Substitutions in a minibinder against a Bacillota ATPase

The surface the binder covers is a long, mostly helical stretch near the C-terminal end of the target sequence, which comes from a Bacillota ATPase. Aliphatic and aromatic side chains run along it, interspersed with polar and charged ones. The binder, an 84-residue minibinder, lays its first helix along this stretch. All structures and binding outcomes described here come from computational prediction, not from measurement.

Target sequence: MQDLMKQIIEMDRKARQITESAQREKVDSEKEIQKRREEIRQKYLEEARRRIAANEPKERAAAETTWEEKRKQSEEVANHLDQLYLENGDRWVDQIVARVLGE

Starting design: SEKRRRILREWRLEVKSIAKNYIDDLNGGMKAILAQARERGYSDEEAGRRIARKAAALFEELLRKLAAAAIKNGRLLAEVDAES

This is the structural model for those sequences.
Amino acid sequence: MQDLMKQIIEMDRKARQITESAQREKVDSEKEIQKRREEIRQKYLEEARRRIAANEPKERAAAETTWEEKRKQSEEVANHLDQLYLENGDRWVDQIVARVLGE
Amino acid sequence: SEKRRRILREWRLEVKSIAKNYIDDLNGGMKAILAQARERGYSDEEAGRRIARKAAALFEELLRKLAAAAIKNGRLLAEVDAES
Repeated sequence: MQDLMKQIIEMDRKARQITESAQREKVDSEKEIQKRREEIRQKYLEEARRRIAANEPKERAAAETTWEEKRKQSEEVANHLDQLYLENGDRWVDQIVARVLGE
Repeated sequence: SEKRRRILREWRLEVKSIAKNYIDDLNGGMKAILAQARERGYSDEEAGRRIARKAAALFEELLRKLAAAAIKNGRLLAEVDAES
């Protein structure tokens, strides 16, 4: 995960670098520059995926499992907050009203 | 008096609306930050920091609105009390 984020940041930096070089060539089309930026970004994303896949498959599988567990935990927290809101929201509002108006 | 009771009733309704908007915004804001954390994969510490910042901003807005309502309705009550 952390290595993938660093690779995405580096890819964005590299894409900007190449765009700067292409600006010396380009006089005509900003649409072509944006297309080149996206192509370079996708190339580095694909290369990052290949490098991760070239590491031990066991390391990759473990990282994917940890990621999935984190996502499920975050979703469970969000569902729990939503349930608390549905069960207690009106009561919390009434408590605020009571404290503000001295009830 | 009838005027005083009306002012107090309307003030209670105004405070209730302000409080409901705050509770709704807090729930929605926290859920949005958690969804963004899942999609972008940022840490629990980052999500917590963003939630704390959002909650602080919403609480400040709550206090500002409650204070404004109290100042307005306090003036109305003072006017009614001066007439009696």

Each candidate is made from the running best and compared with it. At the outset, the running best is the starting design.

1. Q: The binder's Val15 rests against the target's Val97 and Val100. What happens to binding when the binder carries V15H?

A: Binding is predicted to deteriorate, and the candidate has no reliable placement on the target. Histidine is larger and more polar than valine, so it probably suits this pair of hydrophobic side chains poorly.

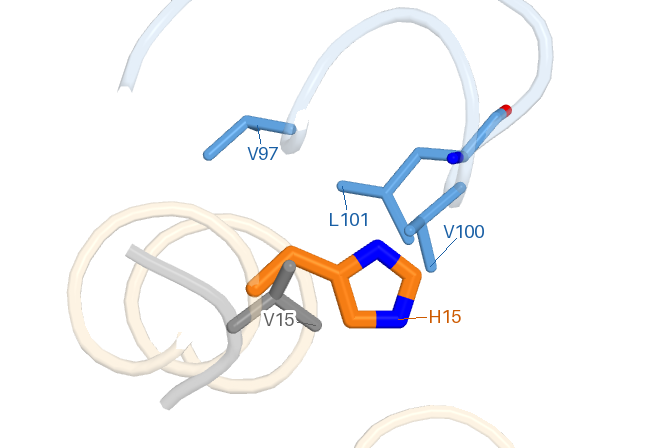
V15H is overlaid on the earlier pose, with the old side chain in gray, the new one in orange and the target's Val97, Val100 and Leu101 in blue. Each close-up shows one of several predicted models, with close polar atoms joined by dashes; the text follows the consensus of the predictions, so the two can differ.

2. Q: Next door, the binder's Lys16 also touches the target's Val97. Which better describes the K16L candidate: a stronger binder than the running best, or a weaker one?

A: A weaker one, by prediction, with contacts too uncertain to read. Leucine might seem a natural partner for valine, but the target's Asp94 lies nearby, and the lysine's charge or flexible reach may be useful there.

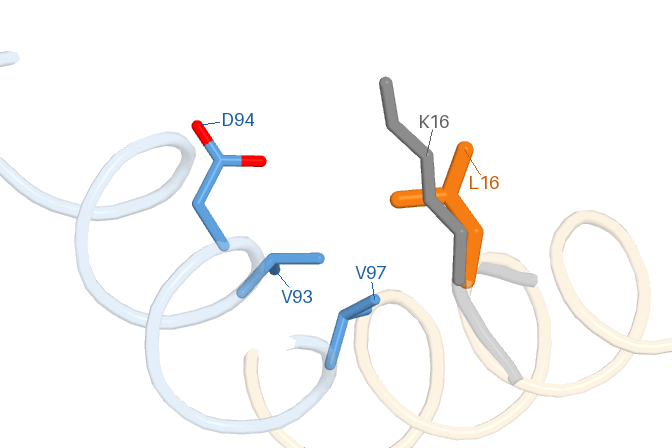
K16L is shown beside the target's Val93, Asp94 and Val97.

3. Q: The binder's Val15 meets the target's Val97 and Val100, while its Arg38 lies against the target's Arg71, Ser74 and Glu75. Is binding preserved with V15D and R38G together?

A: No, predicted binding is reduced, and no clear bound arrangement emerges. Burying an aspartate among valines is generally costly, while glycine removes a side chain and tends to loosen a helix. Either substitution could be responsible.

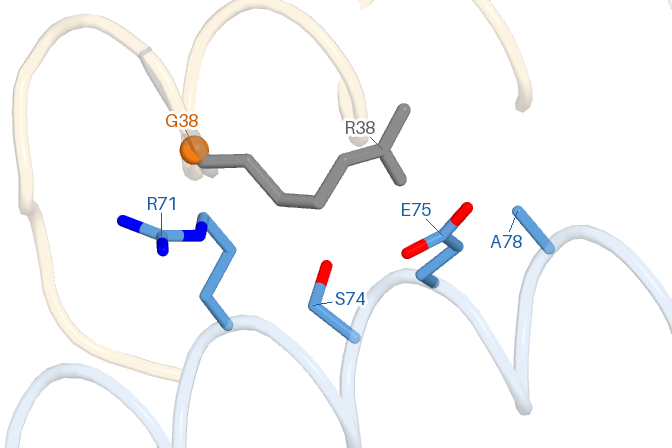
R38G is overlaid on the earlier pose near the target's Arg71, Ser74, Glu75 and Ala78.

4. Q: The binder's Ile23 sits among the target's Tyr85, Trp92, Val93 and Ile96. Is I23F something we would regret ordering?

A: Probably; computed binding gets worse. The model cannot place this candidate with confidence, so no contacts explain why a ring fares poorly here among aromatic and aliphatic neighbours.

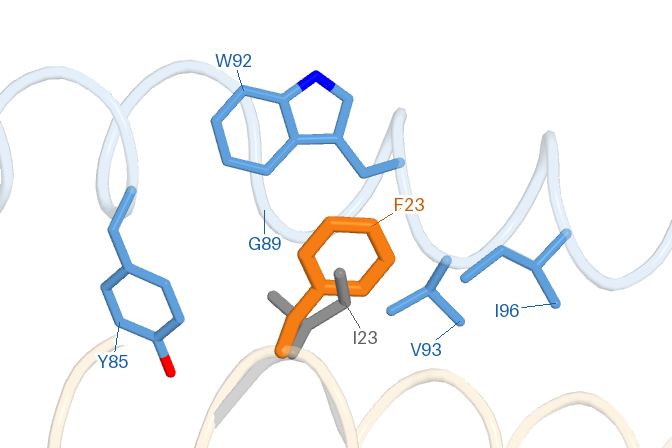
I23F is superimposed on the earlier pose among the target's Tyr85, Trp92, Val93 and Ile96.

5. Q: The binder's Asn27 hydrogen-bonds to the target's Asp82 and touches its Tyr85, and the binder's Val15 faces the target's Val97 and Val100. Do V15R and N27D make the association less stable?

A: Yes, the modelled association is less stable, and its geometry is uncertain. Aspartate may repel the target's Asp82, and arginine brings bulk and charge to a hydrophobic spot. The two effects cannot be separated.

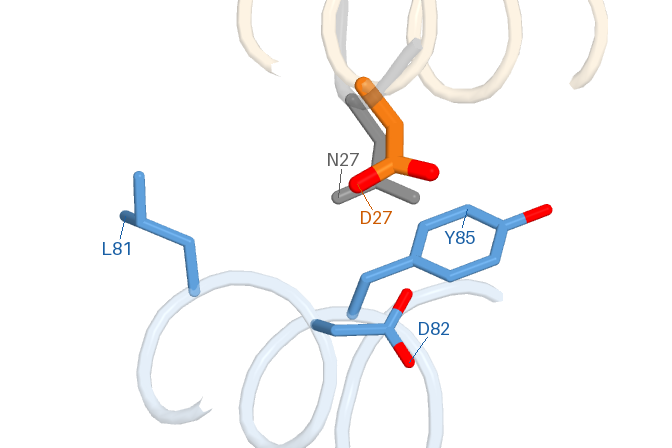
N27D is laid onto the earlier pose beside the target's Leu81, Asp82 and Tyr85.

6. Q: The binder's Ile23 contacts the target's Tyr85, Trp92, Val93 and Ile96, and the binder's Asp24 leans on that tyrosine and hydrogen-bonds to it. Is a candidate with I23L and D24K worse at binding than the running best?

A: No, it is predicted to be about equivalent, although its contacts are unresolved. Leucine plausibly retains the hydrophobic role of isoleucine. Neither substitution is carried forward.

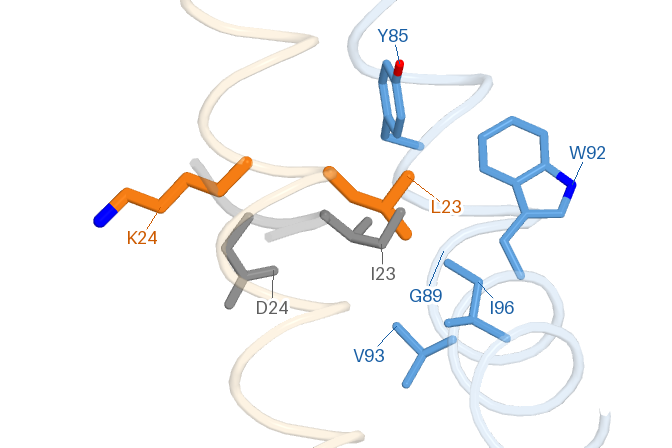
I23L and D24K appear with the target's Tyr85, Trp92, Val93 and Ile96.

7. Q: The binder's Arg12 lies along the target's Val97 and Leu101 and forms a salt bridge with its Glu103. The binder's Lys16 touches the same valine. What happens to binding with R12L and K16M?

A: Binding is expected to deteriorate, and there is no trustworthy pose to inspect. Both new side chains are hydrophobic, but two positive charges disappear near the target's Asp94 and Glu103, which may account for the loss.

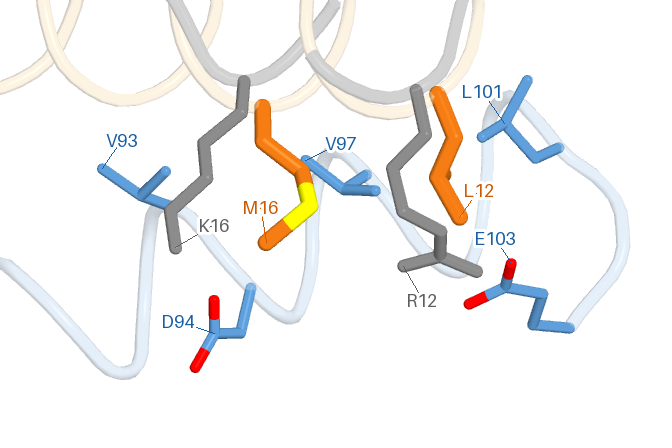
R12L and K16M are overlaid on the earlier pose near the target's Asp94, Val97, Leu101 and Glu103.

8. Q: Return to the binder's Ile23, surrounded by the target's Tyr85, Trp92, Val93 and Ile96. Is the I23Q candidate a stronger binder than the running best, or a weaker one?

A: A weaker one in the prediction, with no well-defined position on the target. The likely reason is that glutamine's amide must give up water to enter a largely nonpolar patch and gets little in return.

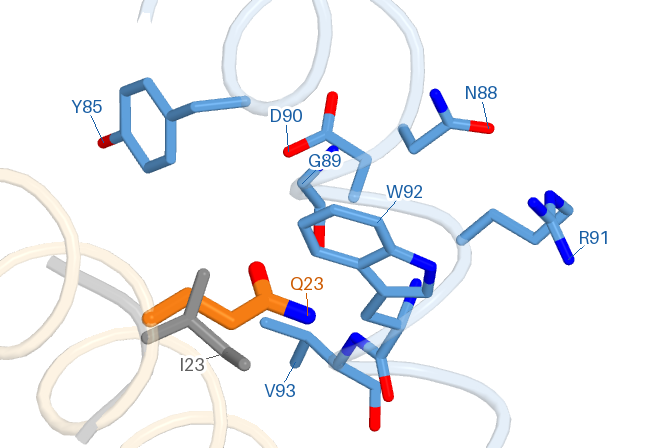
I23Q is laid onto the earlier pose beside the target's Tyr85, Gly89, Trp92 and Val93.

9. Q: The binder's Ala19 touches the target's Val93 and Ile96, whereas its Gly41, in a loop, has no lasting contact. Is binding preserved with A19V and G41M?

A: Yes, computed binding is essentially preserved. Val19 keeps both partners and adds the target's Val97, and Met41 reaches the target's Trp67. The binder's Lys16 gains a salt bridge to the target's Asp94, while its Ile23 loses the target's Trp92. Gains and costs may cancel, and neither substitution is kept.

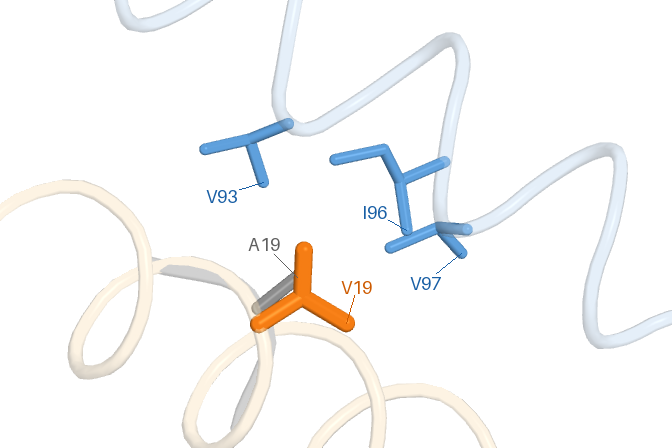
A19V is shown against the target's Val93, Ile96 and Val97.

10. Q: The binder's Lys16 meets the target's Val97, and its Ala19 meets the target's Val93 and Ile96. Would we regret ordering K16R with A19R?

A: Probably; predicted binding gets worse, and the placement is unreliable. K16R conserves charge, so suspicion falls more on A19R, which puts a long, charged side chain where a methyl group meets a hydrophobic surface. The pair does not isolate that effect.

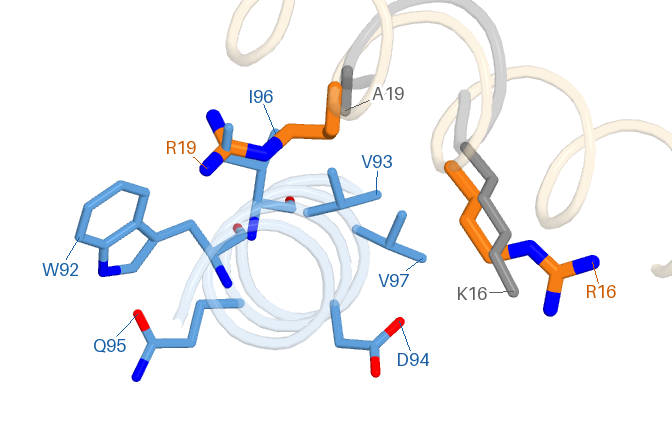
A19R and K16R are superimposed on the earlier pose near the target's Val93, Asp94, Ile96 and Val97.

11. Q: The binder's Arg12 engages the target's Val97, Leu101 and Glu103, and its Asn27 engages the target's Asp82 and Tyr85. Do R12W and N27W make the association less stable?

A: No, modelled stability is about the same, though where the rings settle is unclear. Added hydrophobic surface might offset the loss of a salt bridge and a hydrogen bond. The starting design remains the running best.

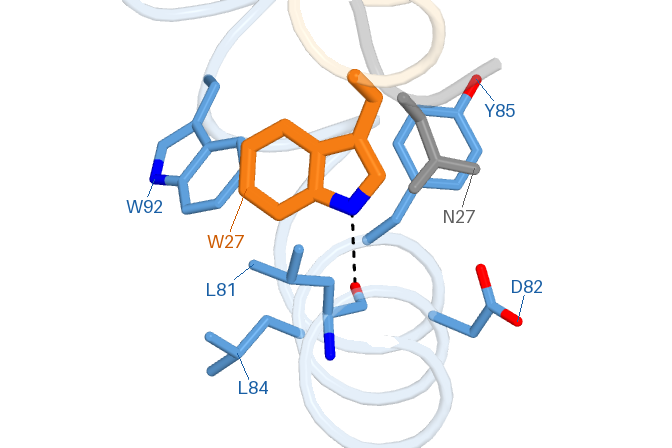
N27W appears with the target's Leu81, Asp82, Leu84, Tyr85 and Trp92.

12. Q: The binder's Lys20 only grazes the target's Tyr85 and Val93. Is the K20R candidate worse at binding than the running best?

A: No, it is predicted to be better, and it becomes the running best. Arg20 forms a salt bridge with the target's Asp90 and rests against its Val93, and the binder shifts on the target. Arginine's longer reach and broad charged group probably make that pairing easier.

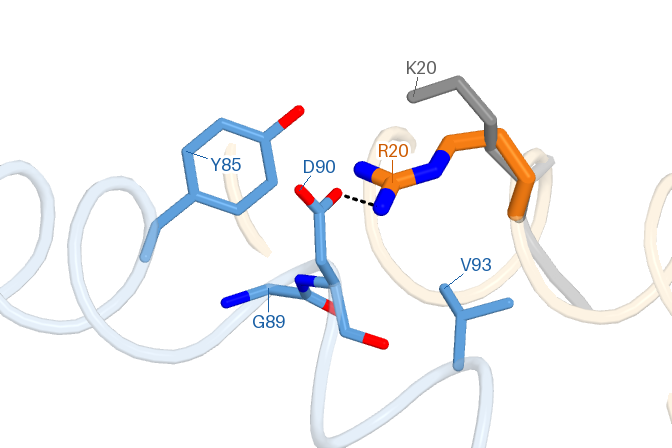
K20R is shown near the target's Tyr85, Asp90 and Val93, with the old binder laid onto the new pose.

13. Q: In the running best, the binder's Ile23 contacts the target's Tyr85, Trp92, Val93 and Ile96. The binder's Arg38 lies against the target's Arg71, Ser74 and Glu75, hydrogen-bonding to the serine. What happens to binding with I23F and R38V?

A: Predicted binding improves greatly, and both substitutions are carried forward. Phe23 keeps the isoleucine's partners, while Val38 sits against the target's Trp67 and Arg71. Backbone hydrogen bonds form between the binder's Asp24 and the target's Tyr85, and between the binder's Leu34 and the target's Ser74. The target's Ala78 now meets the binder's Lys31 in place of Leu34, and the binder's Tyr22 leaves the target's Ile96.

Recall that I23F alone weakens predicted binding in the starting design. Perhaps the ring fits once Arg20 or Val38 adjusts the seating of the helix, or perhaps removing a positive charge beside the target's Arg71 supplies the gain. Neither substitution can take sole credit.

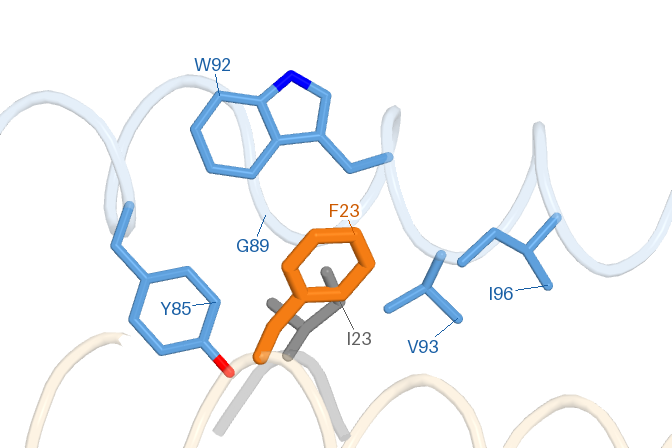
I23F is shown among the target's Tyr85, Gly89, Trp92, Val93 and Ile96.

14. Q: The binder's Asn27 still hydrogen-bonds to the target's Asp82 and touches its Tyr85. Which better describes the N27F candidate: a stronger binder than the running best, or a weaker one?

A: A stronger binder, as computed, and the new running best. Phe27 nestles among the target's Leu81, Leu84, Tyr85 and Trp92, although the binder's Asp24 no longer presses against that tyrosine. Covering this hydrophobic patch appears to be worth more than the asparagine's hydrogen bond.

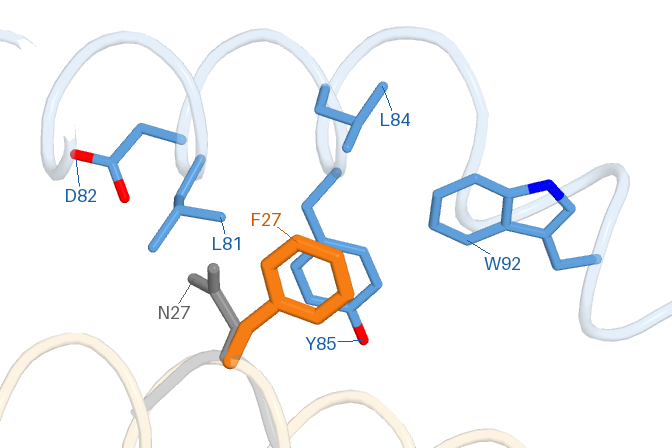
N27F is drawn beside the target's Leu81, Asp82, Leu84, Tyr85 and Trp92.

15. Q: The binder's Arg20 pairs with the target's Asp90 and rests on its Val93. Is binding preserved in the R20K candidate?

A: Yes, it is predicted to be essentially preserved, even though Lys20 merely brushes the target's Tyr85 and Val93. The salt bridge may matter less now that Phe23, Phe27 and Val38 are in the binder. The running best keeps Arg20.

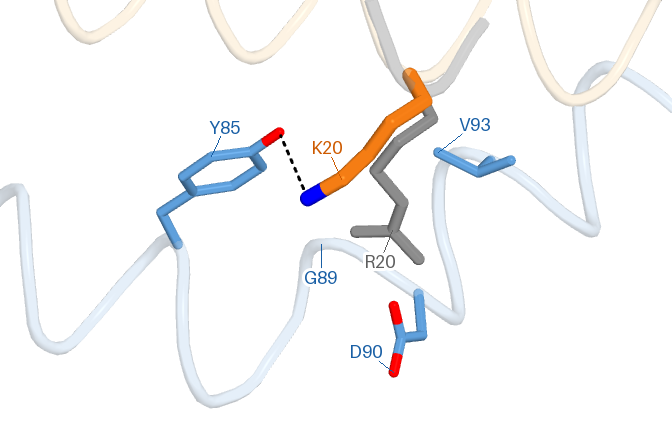
R20K appears with the target's Tyr85, Gly89, Asp90 and Val93.

16. Q: One turn before Phe23, the binder's Ala19 faces the target's Val93 and Ile96. Is A19M something we would regret ordering?

A: Probably; modelled binding gets far worse, and no dependable pose remains. Methionine is hydrophobic, so size is the likely trouble: a long side chain could hold the helices apart. That fits both the tolerated candidate containing A19V and the weaker one containing A19R.

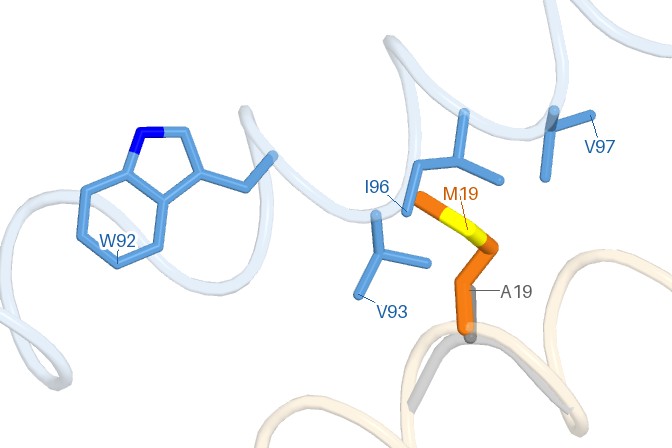
A19M is overlaid on the earlier pose against the target's Trp92, Val93, Ile96 and Val97.

17. Q: Consider again the binder's Arg20, in contact with the target's Asp90 and Val93. Does R20D make the association less stable?

A: Yes, the predicted association becomes far less stable, and the substitution is dropped. Asp20 gives up both contacts and hydrogen-bonds to the target's Tyr85. The binder's Asp24 loses a hydrogen bond to that tyrosine, its Lys16 leaves the target's Val97, and its Leu34 loses the backbone hydrogen bond with the target's Ser74. Since lysine manages without the salt bridge, the likelier cause is a negative charge near the target's Asp90, unsettling the helix along its length.

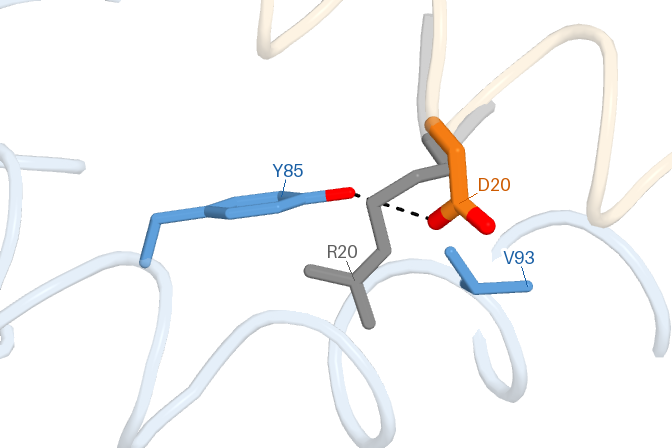
R20D is shown beside the target's Tyr85 and Val93, with the old binder laid onto the new pose.

The overall best is candidate 14, which carries K20R, I23F, N27F and R38V. It is predicted to bind far better than the starting design, and its interface is modelled with confidence.

Final design: SEKRRRILREWRLEVKSIARNYFDDLFGGMKAILAQAVERGYSDEEAGRRIARKAAALFEELLRKLAAAAIKNGRLLAEVDAES

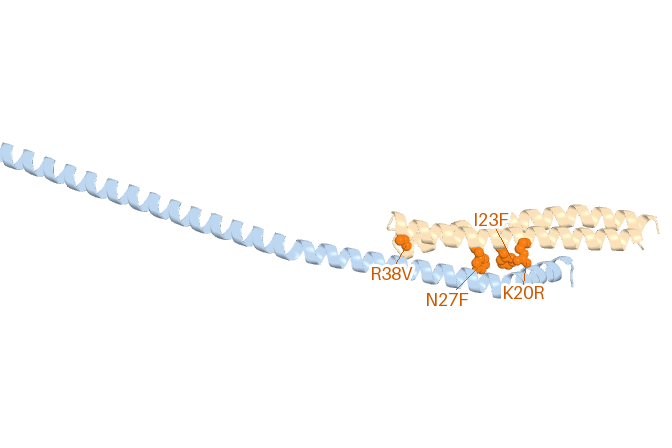
The whole final complex shows the target in pale blue and the binder in pale orange, with side chains that differ from the start as orange spheres.

What, then, does this target want from a binder? The predictions favor a helix whose hydrophobic side chains are sized to the surface opposite. At the centre, they favor phenylalanines at binder positions 23 and 27, together covering the target's Leu81, Leu84, Tyr85, Trp92, Val93 and Ile96. The case for Phe23 holds only alongside the binder's Arg20 and Val38, the latter resting on the target's Trp67 and Arg71. Toward the target's Val93, Val97 and Val100, they favor compact side chains: valine at binder position 15, and alanine or possibly valine at 19.

Along the edge, the predictions favor positive binder residues near the target's acidic ones: arginine or lysine at 20, and lysine at 16. The best design also keeps salt bridges from its Arg12 and Lys31 to the target's Glu103 and Asp82, though neither is tested alone. The choices to avoid in the binder, on the computed evidence, are polar or charged residues at 15, leucine at 16, long side chains at 19, a negative charge at 20 and a polar amide at 23.